User: The target is the bacterial small ribosomal subunit protein bS6: MLREYDFTIITKGDLVESEHHKVLQGYENLMTIKGGEILKRDDWGSKRLAYPIGKSFRGNYVNYDFVGAPDSVAEMERLMRIDDNVLRYLVVRMDEESDGAIDVSARKAELAKQDREAKEAEMKRRKE

The starting nanobody, numbered sequentially like the target, is: QVQLVESGGGSVQAGGSLRLSCAASGQTFSIDVMGWFRQAPGKEREGVAALSIIIGKTYYADSVKGRFTVSLDNAKNTVYLQMNSLKPEDTALYYCAAWRPGRTVHLNGNNAAYWGQGTQVTVSA

Predicted complex (target, then binder):
């Protein structure tokens, strides 16, 4: 059964672009097996960490909303725990308490609506 | 070990507001996510809101979205829950919870590593 997740990954800040993309692609592949689908990817870029992780003070943040199989998520977590290029990750299961099968089209539409509203609010603040 | 202590509960009329606090102490470097759960009499404990320290993102149950706001004072290791437009259905024992890094957080599950003792919120009609 597929579930909806909010997934954030922080890669080492000193990775060159190609290495960063290679790390992301590996986890994106895992998100999409067994009928999984990435609903939204949001690149947050390089950010200062709220606290240092090892010798790192910055990381490259990417946030996803995806539907995936729970055992695929478990494999992603297992790999991320031993991946030297991953500083931190967070997976939050977004299920409703009364959920059945996920309506992927409805979720995509809602996420797109939320994104439009966020951009409109940002444009309003810039004009003021 | 990490200890979580909630405060700020009480009684309020419908439409009112309350602010809950949860102070974390001990080995707080071992937690990344803090959040709030609640349990009404005769019901299962349910997730309300959570916030990741290192990610800086907040998460809300649909039933409270737009009414409740979770925030963090990182210097004090304290998470807050601002509850506005309270309804009788929000009456519950509210628990603070915390997660270690490297686990899927189930907002409507019970996989947190640390739990507080709870603070009662009562909303009268």
């Amino acid at each position: 059964m597929l579930r909806e997740y909010d997934f954030t990954i922080i890669t080492k800040g000193d990775l060159v672009e190609s290495e960063h993309h290679k790390v992301l692609q590996g986890y994106e592949n895992l998100m999409t097996i067994k009928g999984g689908e990435i609903l939204k990817r949001d690149d947050w870029g390089s950010k200062r960490l709220a606290y240092p992780i090892g010798k790192s003070f910055r990381g490259n943040y990417v946030n996803y909303d995806f539907v995936g199989a729970p055992d695929s998520v478990a494999e992603m977590e297992r790999l991320m725990r031993i991946d030297d290029n991953v500083l931190r990750y967070l997976v939050v299961r977004m299920d409703e308490e009364s959920d059945g099968a996920i309506d992927v089209s409805a979720r995509k539409a809602e996420l797109a609506k939320q994104d439009r509203e966020a951009k409109e609010a940002e444009m309003k603040r810039r004009k003021e | 070990q990490v200890q979580l202590v909630e405060s700020g509960g009480g009684s309020v009329q419908a439409g009112g507001s309350l602010r809950l606090s949860c102070a974390a102490s001990g080995q707080t470097f071992s937690i990344d996510v803090m959040g709030w759960f609640r349990q009404a009499p005769g019901k299962e404990r349910e997730g309300v809101a959570a916030l990741s320290i290192i990610i800086g993102k907040t998460y809300y149950a649909d039933s409270v979205k737009g009414r409740f706001t979770v925030s963090l004072d990182n210097a004090k290791n304290t998470v807050y829950l601002q509850m506005n437009s309270l309804k009788p259905e929000d009456t519950a024992l509210y628990y603070c919870a915390a997660w270690r890094p490297g686990r899927t957080v189930h907002l409507n599950g019970n996989n947190a590593a640390y739990w507080g003792q709870g603070t009662q919120v009562t909303v009268s009609a």

However plausible they seem, all structures and binding effects here are computed rather than measured.

What does the first step, p.Lys57Tyr + p.Val105Asn, do to the binder?

Expert: Binder Lys57, in CDR2, forms a salt bridge with target Asp6 and contacts Trp44 and Asn63. In CDR3, Val105 pairs its backbone with target Val91 and Arg93. The calculation strongly disfavors the mutations. No reliable pose emerges, so disruption of these contacts is only a guess.

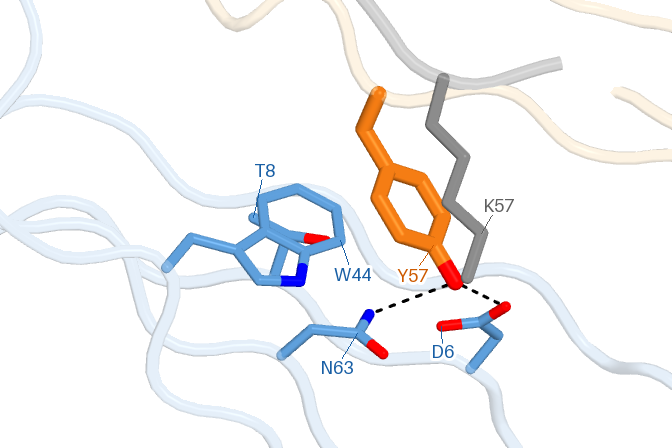
Binder p.Lys57Tyr (old side chain gray, new orange) with target Asp6, Trp44 and Asn63 (blue). Throughout, dashed lines are the polar contacts of just the one model drawn; the text follows the consensus of the predictions, so the two can differ.

User: What about p.Ile53Leu + p.Ile54Leu?

Expert: In CDR2, Ile53 only grazes the target, while Ile54 nestles against the target loop of Leu49, Ala50, Tyr51 and Ile53, its backbone hydrogen-bonding to target Tyr61. Predicted affinity is lower. Leu54 trades those contacts for target Ile10 and Arg88, suggesting that side-chain branching matters here.

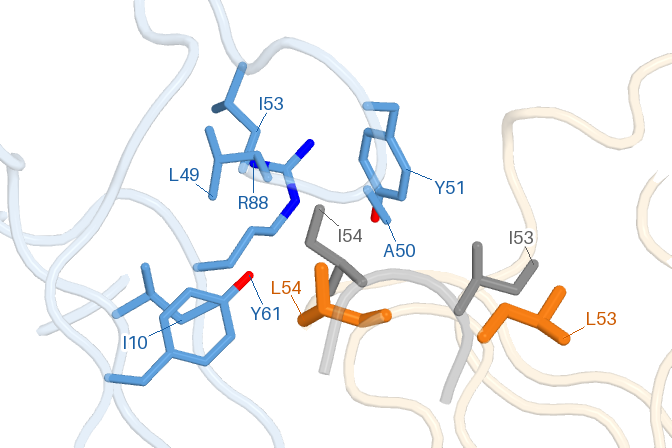
Binder p.Ile53Leu + p.Ile54Leu with target Ile10, Tyr51 and Arg88.

User: And p.Thr104Glu + p.Asn108Gly?

Expert: In CDR3, Thr104 touches target Tyr5 and Val91 and hydrogen-bonds to Glu77, while Asn108 bonds to the target's Asp95 backbone. The predicted effect is positive, and this becomes the baseline. Binder Leu107 now pairs backbones with target Arg93, and binder His106 takes over the bond to Asp95. Flexible glycine may let the loop settle, offsetting the like charges of binder Glu104 and target Glu77, but neither mutation is tested alone.

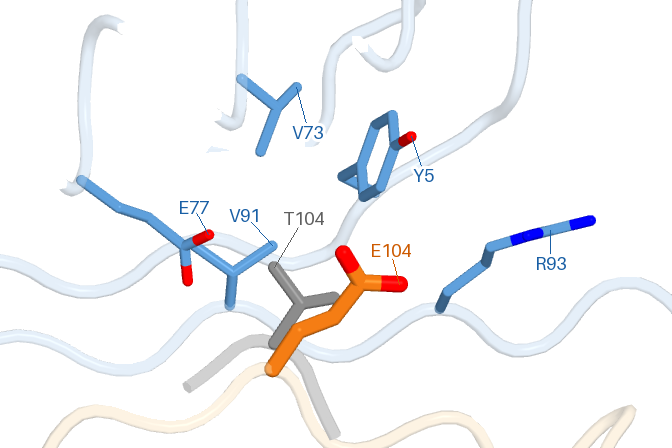
Binder p.Thr104Glu with target Tyr5, Glu77 and Val91.

User: How does p.Ser52Asn + p.Ile54Leu fare on that baseline?

Expert: Ser52, in CDR2, brushes target Leu90, and Ile54 holds the target's Tyr51 loop. The step is predicted to weaken binding. Asn52 hydrogen-bonds to target Thr8, and both new side chains meet Leu90, but Leu54 leaves the loop. The added bond probably cannot repay that lost packing.

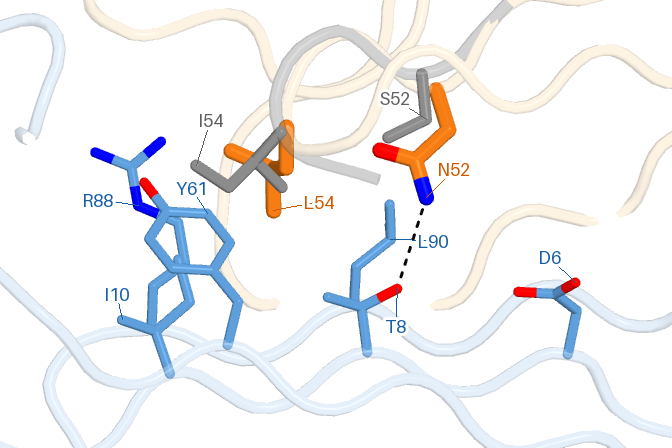
Binder p.Ser52Asn + p.Ile54Leu with target Thr8 and Leu90, the old binder overlaid on the new pose.

User: What happens with p.Phe29Gly + p.Ile54Leu?

Expert: Phe29, in CDR1, has no consistent target contact, whereas Ile54 sits against the target's Tyr51 loop. The calculation disfavors the pair. Leu54 keeps most loop contacts and reaches target Ile10, which binder Ile55 loses. These shifts explain little, though removing the phenyl ring might loosen CDR1.

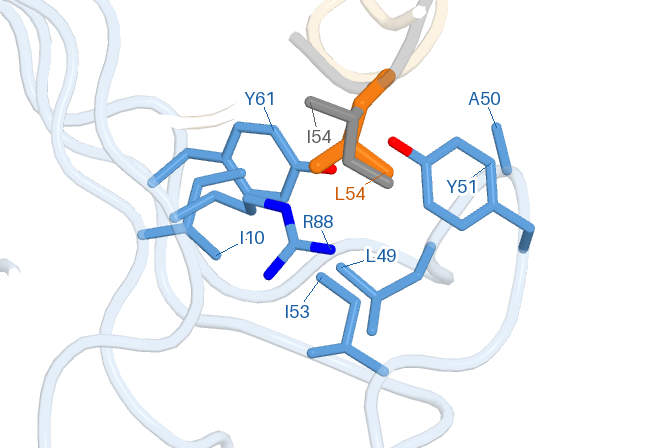
Binder p.Ile54Leu with target Ile10, Leu49 and Tyr51.

User: And p.Ile53Leu + p.Ile54Val?

Expert: In this baseline, both binder isoleucines touch target Tyr51, with Ile54 covering its loop neighbors too. The predicted effect is negative. Leu53 loses contact and Val54 retains only target Tyr51, so valine may be too short to span the patch.

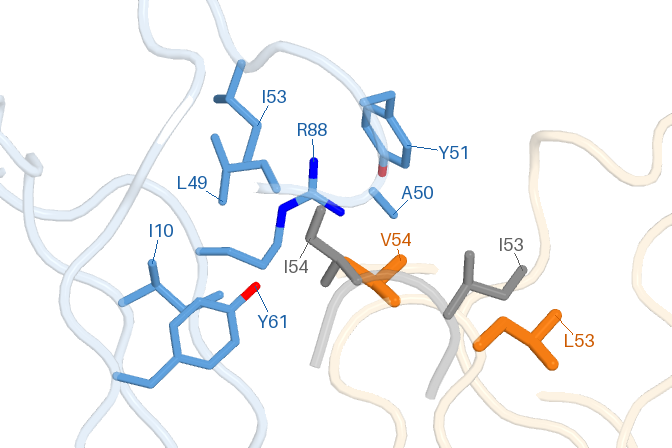
Binder p.Ile53Leu + p.Ile54Val with target Leu49, Ala50, Tyr51 and Ile53.

User: What does p.Asp32Asn + p.Ile54Leu do?

Expert: Asp32, in CDR1, hydrogen-bonds to target Tyr51, on the loop that binder Ile54 holds. Predicted affinity is much lower. Asn32 lacks that bond, and Leu54 touches just target Tyr51 and Arg88. Loosening polar and nonpolar holds on one loop may compound the cost.

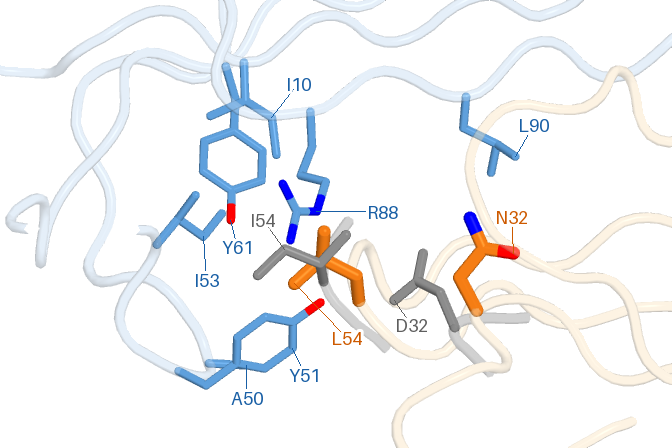
Binder p.Asp32Asn + p.Ile54Leu with target Tyr51, Arg88 and Leu90.

User: How about p.Tyr59Ile + p.Val105Gln?

Expert: Tyr59, in CDR2, lies across target Asp6, Leu90 and Val92. Binder Val105 also touches Val92 while pairing with that strand's backbone. This step is predicted to be severely damaging. The binder cannot be placed with confidence, perhaps because it gives up both a broad ring and a strand-favoring valine.

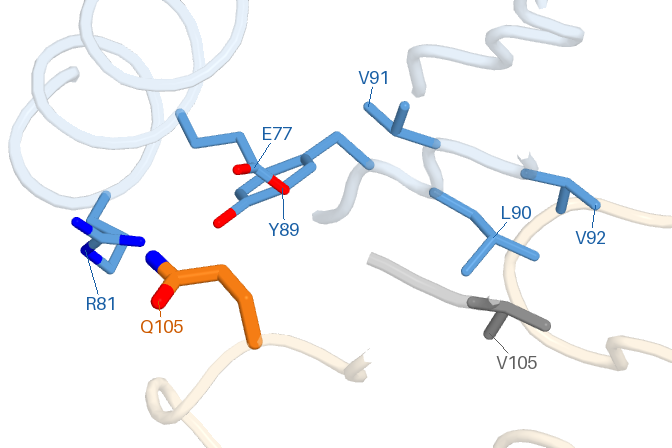
Binder p.Val105Gln, overlaid on the earlier pose, with target Leu90, Val91 and Val92.

User: And p.Ile54Ser + p.Tyr59Arg?

Expert: Ile54 covers the target's Tyr51 loop, and Tyr59 the target's sheet around Leu90 and Val92. The predicted effect is strongly negative. There is no dependable pose to inspect, but polar replacements plausibly suit these largely hydrophobic patches poorly.

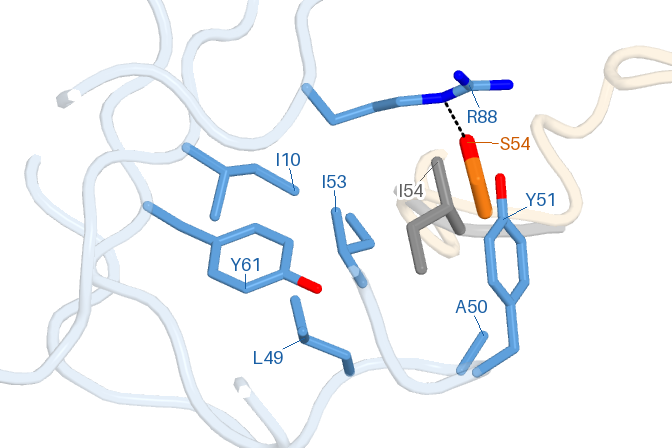
Binder p.Ile54Ser with target Leu49, Tyr51 and Ile53.

User: What comes of p.Tyr59Asn + p.Glu104Asp?

Expert: Tyr59 rests on target Asp6, Leu90 and Val92, and Glu104 touches target Val91. The pair is predicted to weaken binding greatly. Asn59 hydrogen-bonds to target Asp6 but loses Leu90, as does binder Val33. Asp104 leaves target Val91 while staying near the negative Glu77. Both shorter side chains appear to sacrifice useful packing.

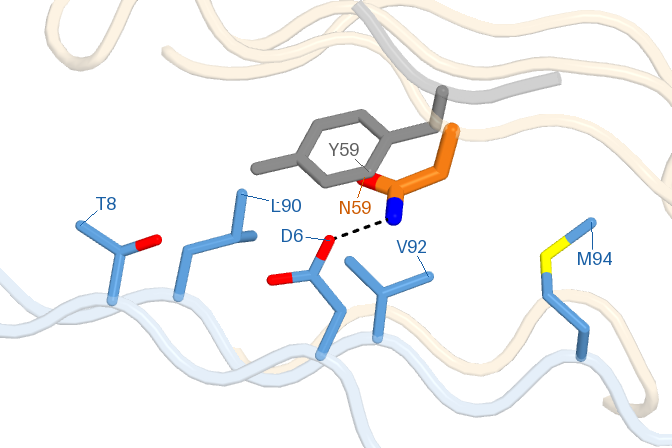
Binder p.Tyr59Asn with target Asp6, Leu90 and Val92.

User: What about p.Ile54Phe + p.Lys57Val?

Expert: Ile54 contacts the target's Tyr51 loop and Tyr61, while Lys57 engages target Asp6, Trp44 and Asn63. Predicted affinity is lower. Phe54 still covers the loop but loses the backbone bond to target Tyr61, and Val57 keeps only target Trp44. Extra hydrophobic bulk seems not to replace the salt bridge and hydrogen bonds.

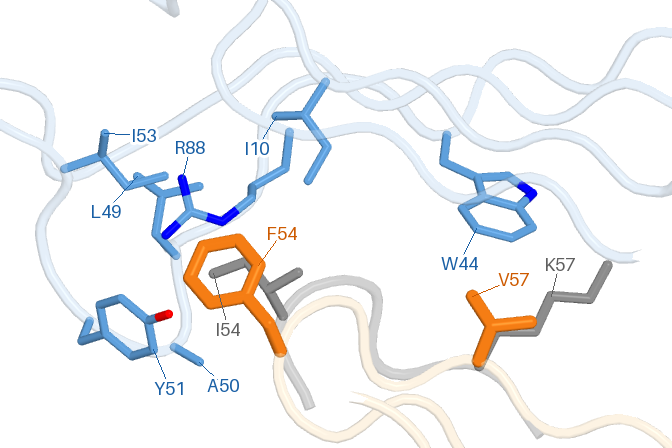
Binder p.Ile54Phe + p.Lys57Val with target Ile10, Trp44 and Tyr51.

User: And p.Lys57Arg + p.Tyr59Gln?

Expert: Both old residues meet target Asp6, Lys57 through a salt bridge, and Tyr59 also covers target Leu90 and Val92. The calculation heavily disfavors this step. Arg57 preserves the bridge, but Gln59 loses target Leu90 despite gaining a hydrogen bond to Asp6. Binder Leu107 also unpairs from target Arg93. The missing ring is a likely cause, though arginine may contribute.

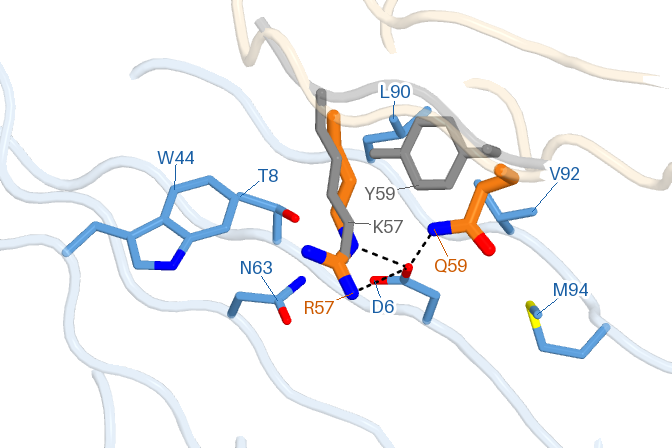
Binder p.Lys57Arg + p.Tyr59Gln with target Asp6, Trp44 and Leu90.

User: How does p.Ile53Val + p.Gly102Asn fare?

Expert: Binder Ile53 touches target Tyr51, and Gly102, in CDR3, makes a backbone hydrogen bond to target Tyr89. The step is predicted to be advantageous, so both mutations join the baseline. Asn102 keeps that bond, adds one to the backbone of Tyr89, and lies against target Arg88 and Tyr89. Val53 merely skims target Ala50. Fuller contact with the strand may explain the gain, although the two mutations' effects cannot be separated.

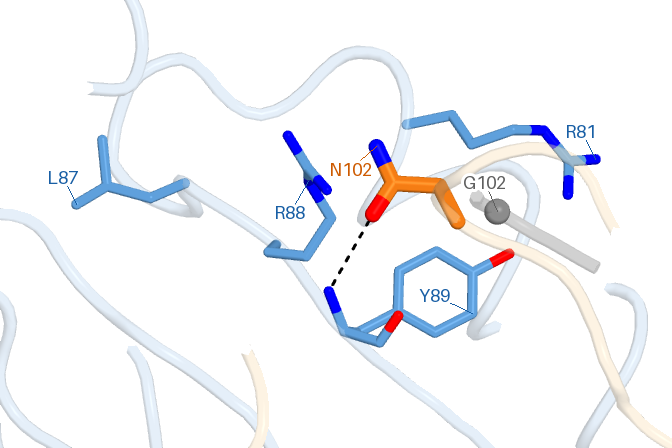
Binder p.Gly102Asn with target Arg81, Arg88 and Tyr89.

User: What happens with p.Phe29Gly + p.Ser52Asn?

Expert: Phe29 has no lasting target partner, and Ser52 only grazes target Leu90. Predicted affinity is far lower. Asn52 now presses against Leu90, while binder Ile54 shifts from target Leu49 and Tyr51 toward Ile10, and binder Asp32 loses its Tyr51 bond. Residues with little direct contact may therefore help position the binding loops.

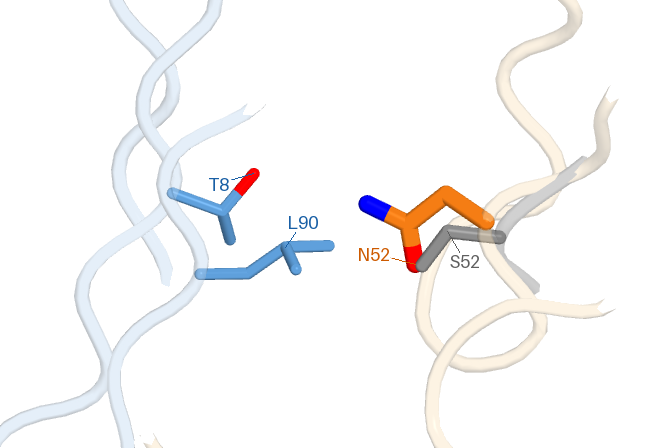
Binder p.Ser52Asn with target Thr8 and Leu90, the old binder overlaid on the new pose.

User: And p.Asp32Gly + p.Asn102Ser?

Expert: Asp32 bonds to target Tyr51 and, in this baseline, forms a salt bridge with target Arg88. Asn102 contacts target Arg88 and Tyr89. The mutations are predicted to be highly damaging. Ser102 still bonds to Tyr89 but leaves Arg88, Gly32 loses both partners, and binder Ile54 slips off target Leu49 and Tyr51. The aspartate plausibly anchors this region, though serine may share the blame.

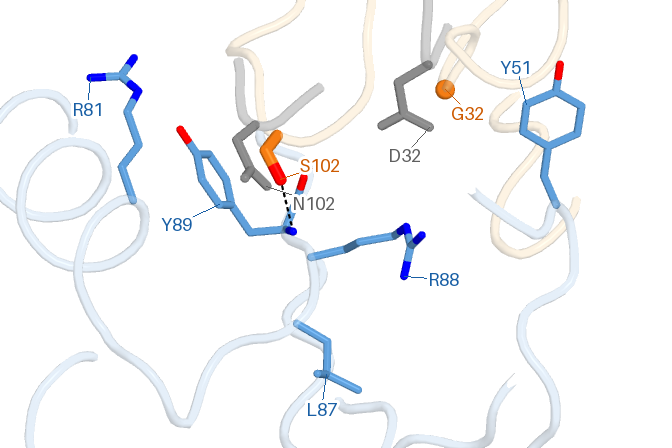
Binder p.Asp32Gly + p.Asn102Ser with target Tyr51, Arg88 and Tyr89.

User: What does p.Ser52Asn + p.Ile54Leu do on the current baseline?

Expert: Ser52 again sits lightly against target Leu90, with Ile54 on the target's Tyr51 loop. The predicted effect is negative. Asn52 bonds to target Thr8, but Leu54 abandons the loop for target Ile10, and binder Ile55 loses target Thr8, Ile10 and Leu90. As before, the new bond seems to come at the expense of packing.

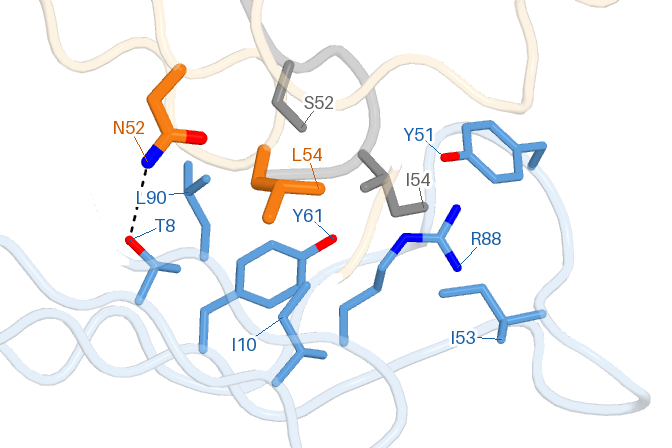
Binder p.Ser52Asn + p.Ile54Leu with target Thr8, Ile10 and Leu90.

User: Which design is best overall?

Expert: The calculation favors p.Ile53Val + p.Gly102Asn + p.Thr104Glu + p.Asn108Gly, which has higher predicted affinity than the start and a confidently modelled interface: QVQLVESGGGSVQAGGSLRLSCAASGQTFSIDVMGWFRQAPGKEREGVAALSVIIGKTYYADSVKGRFTVSLDNAKNTVYLQMNSLKPEDTALYYCAAWRPNREVHLGGNNAAYWGQGTQVTVSA

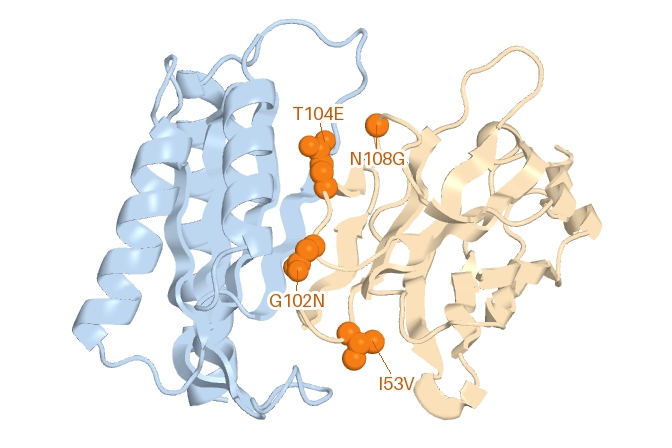
The whole final complex, target pale blue and binder pale orange, with side chains that differ from the start as orange spheres.

User: What does this target want from a binder?

Expert: Every step pairs two mutations, so preferences at single positions are inferences. In CDR2, the predictions favor closely fitted hydrophobic side chains: Ile54 against the target's Tyr51 loop, Ile55 on target Thr8, Ile10 and Leu90, and aromatic Tyr59 over target Leu90 and Val92. Complementary charges flank them, with binder Lys57 meeting target Asp6 and binder Asp32 meeting target Arg88.

In CDR3, they favor backbone pairing along target Val91 to Met94, supplied by binder Val105, Leu107 and flexible Gly108. The amide of binder Asn102 extends that hold to target Tyr89. Binder Glu104 is accommodated near target Glu77, but nothing shows that its charge helps.

The predictions argue against trading binder Tyr59's ring for a polar or smaller side chain, or removing the charges at binder positions 32 and 57. Every step replacing binder Ile54, even with leucine, is disfavored, as are those introducing Gly29, Asn52 or an amide at position 105. In these models, added hydrogen bonds are favored when the hydrophobic fit of CDR2 survives.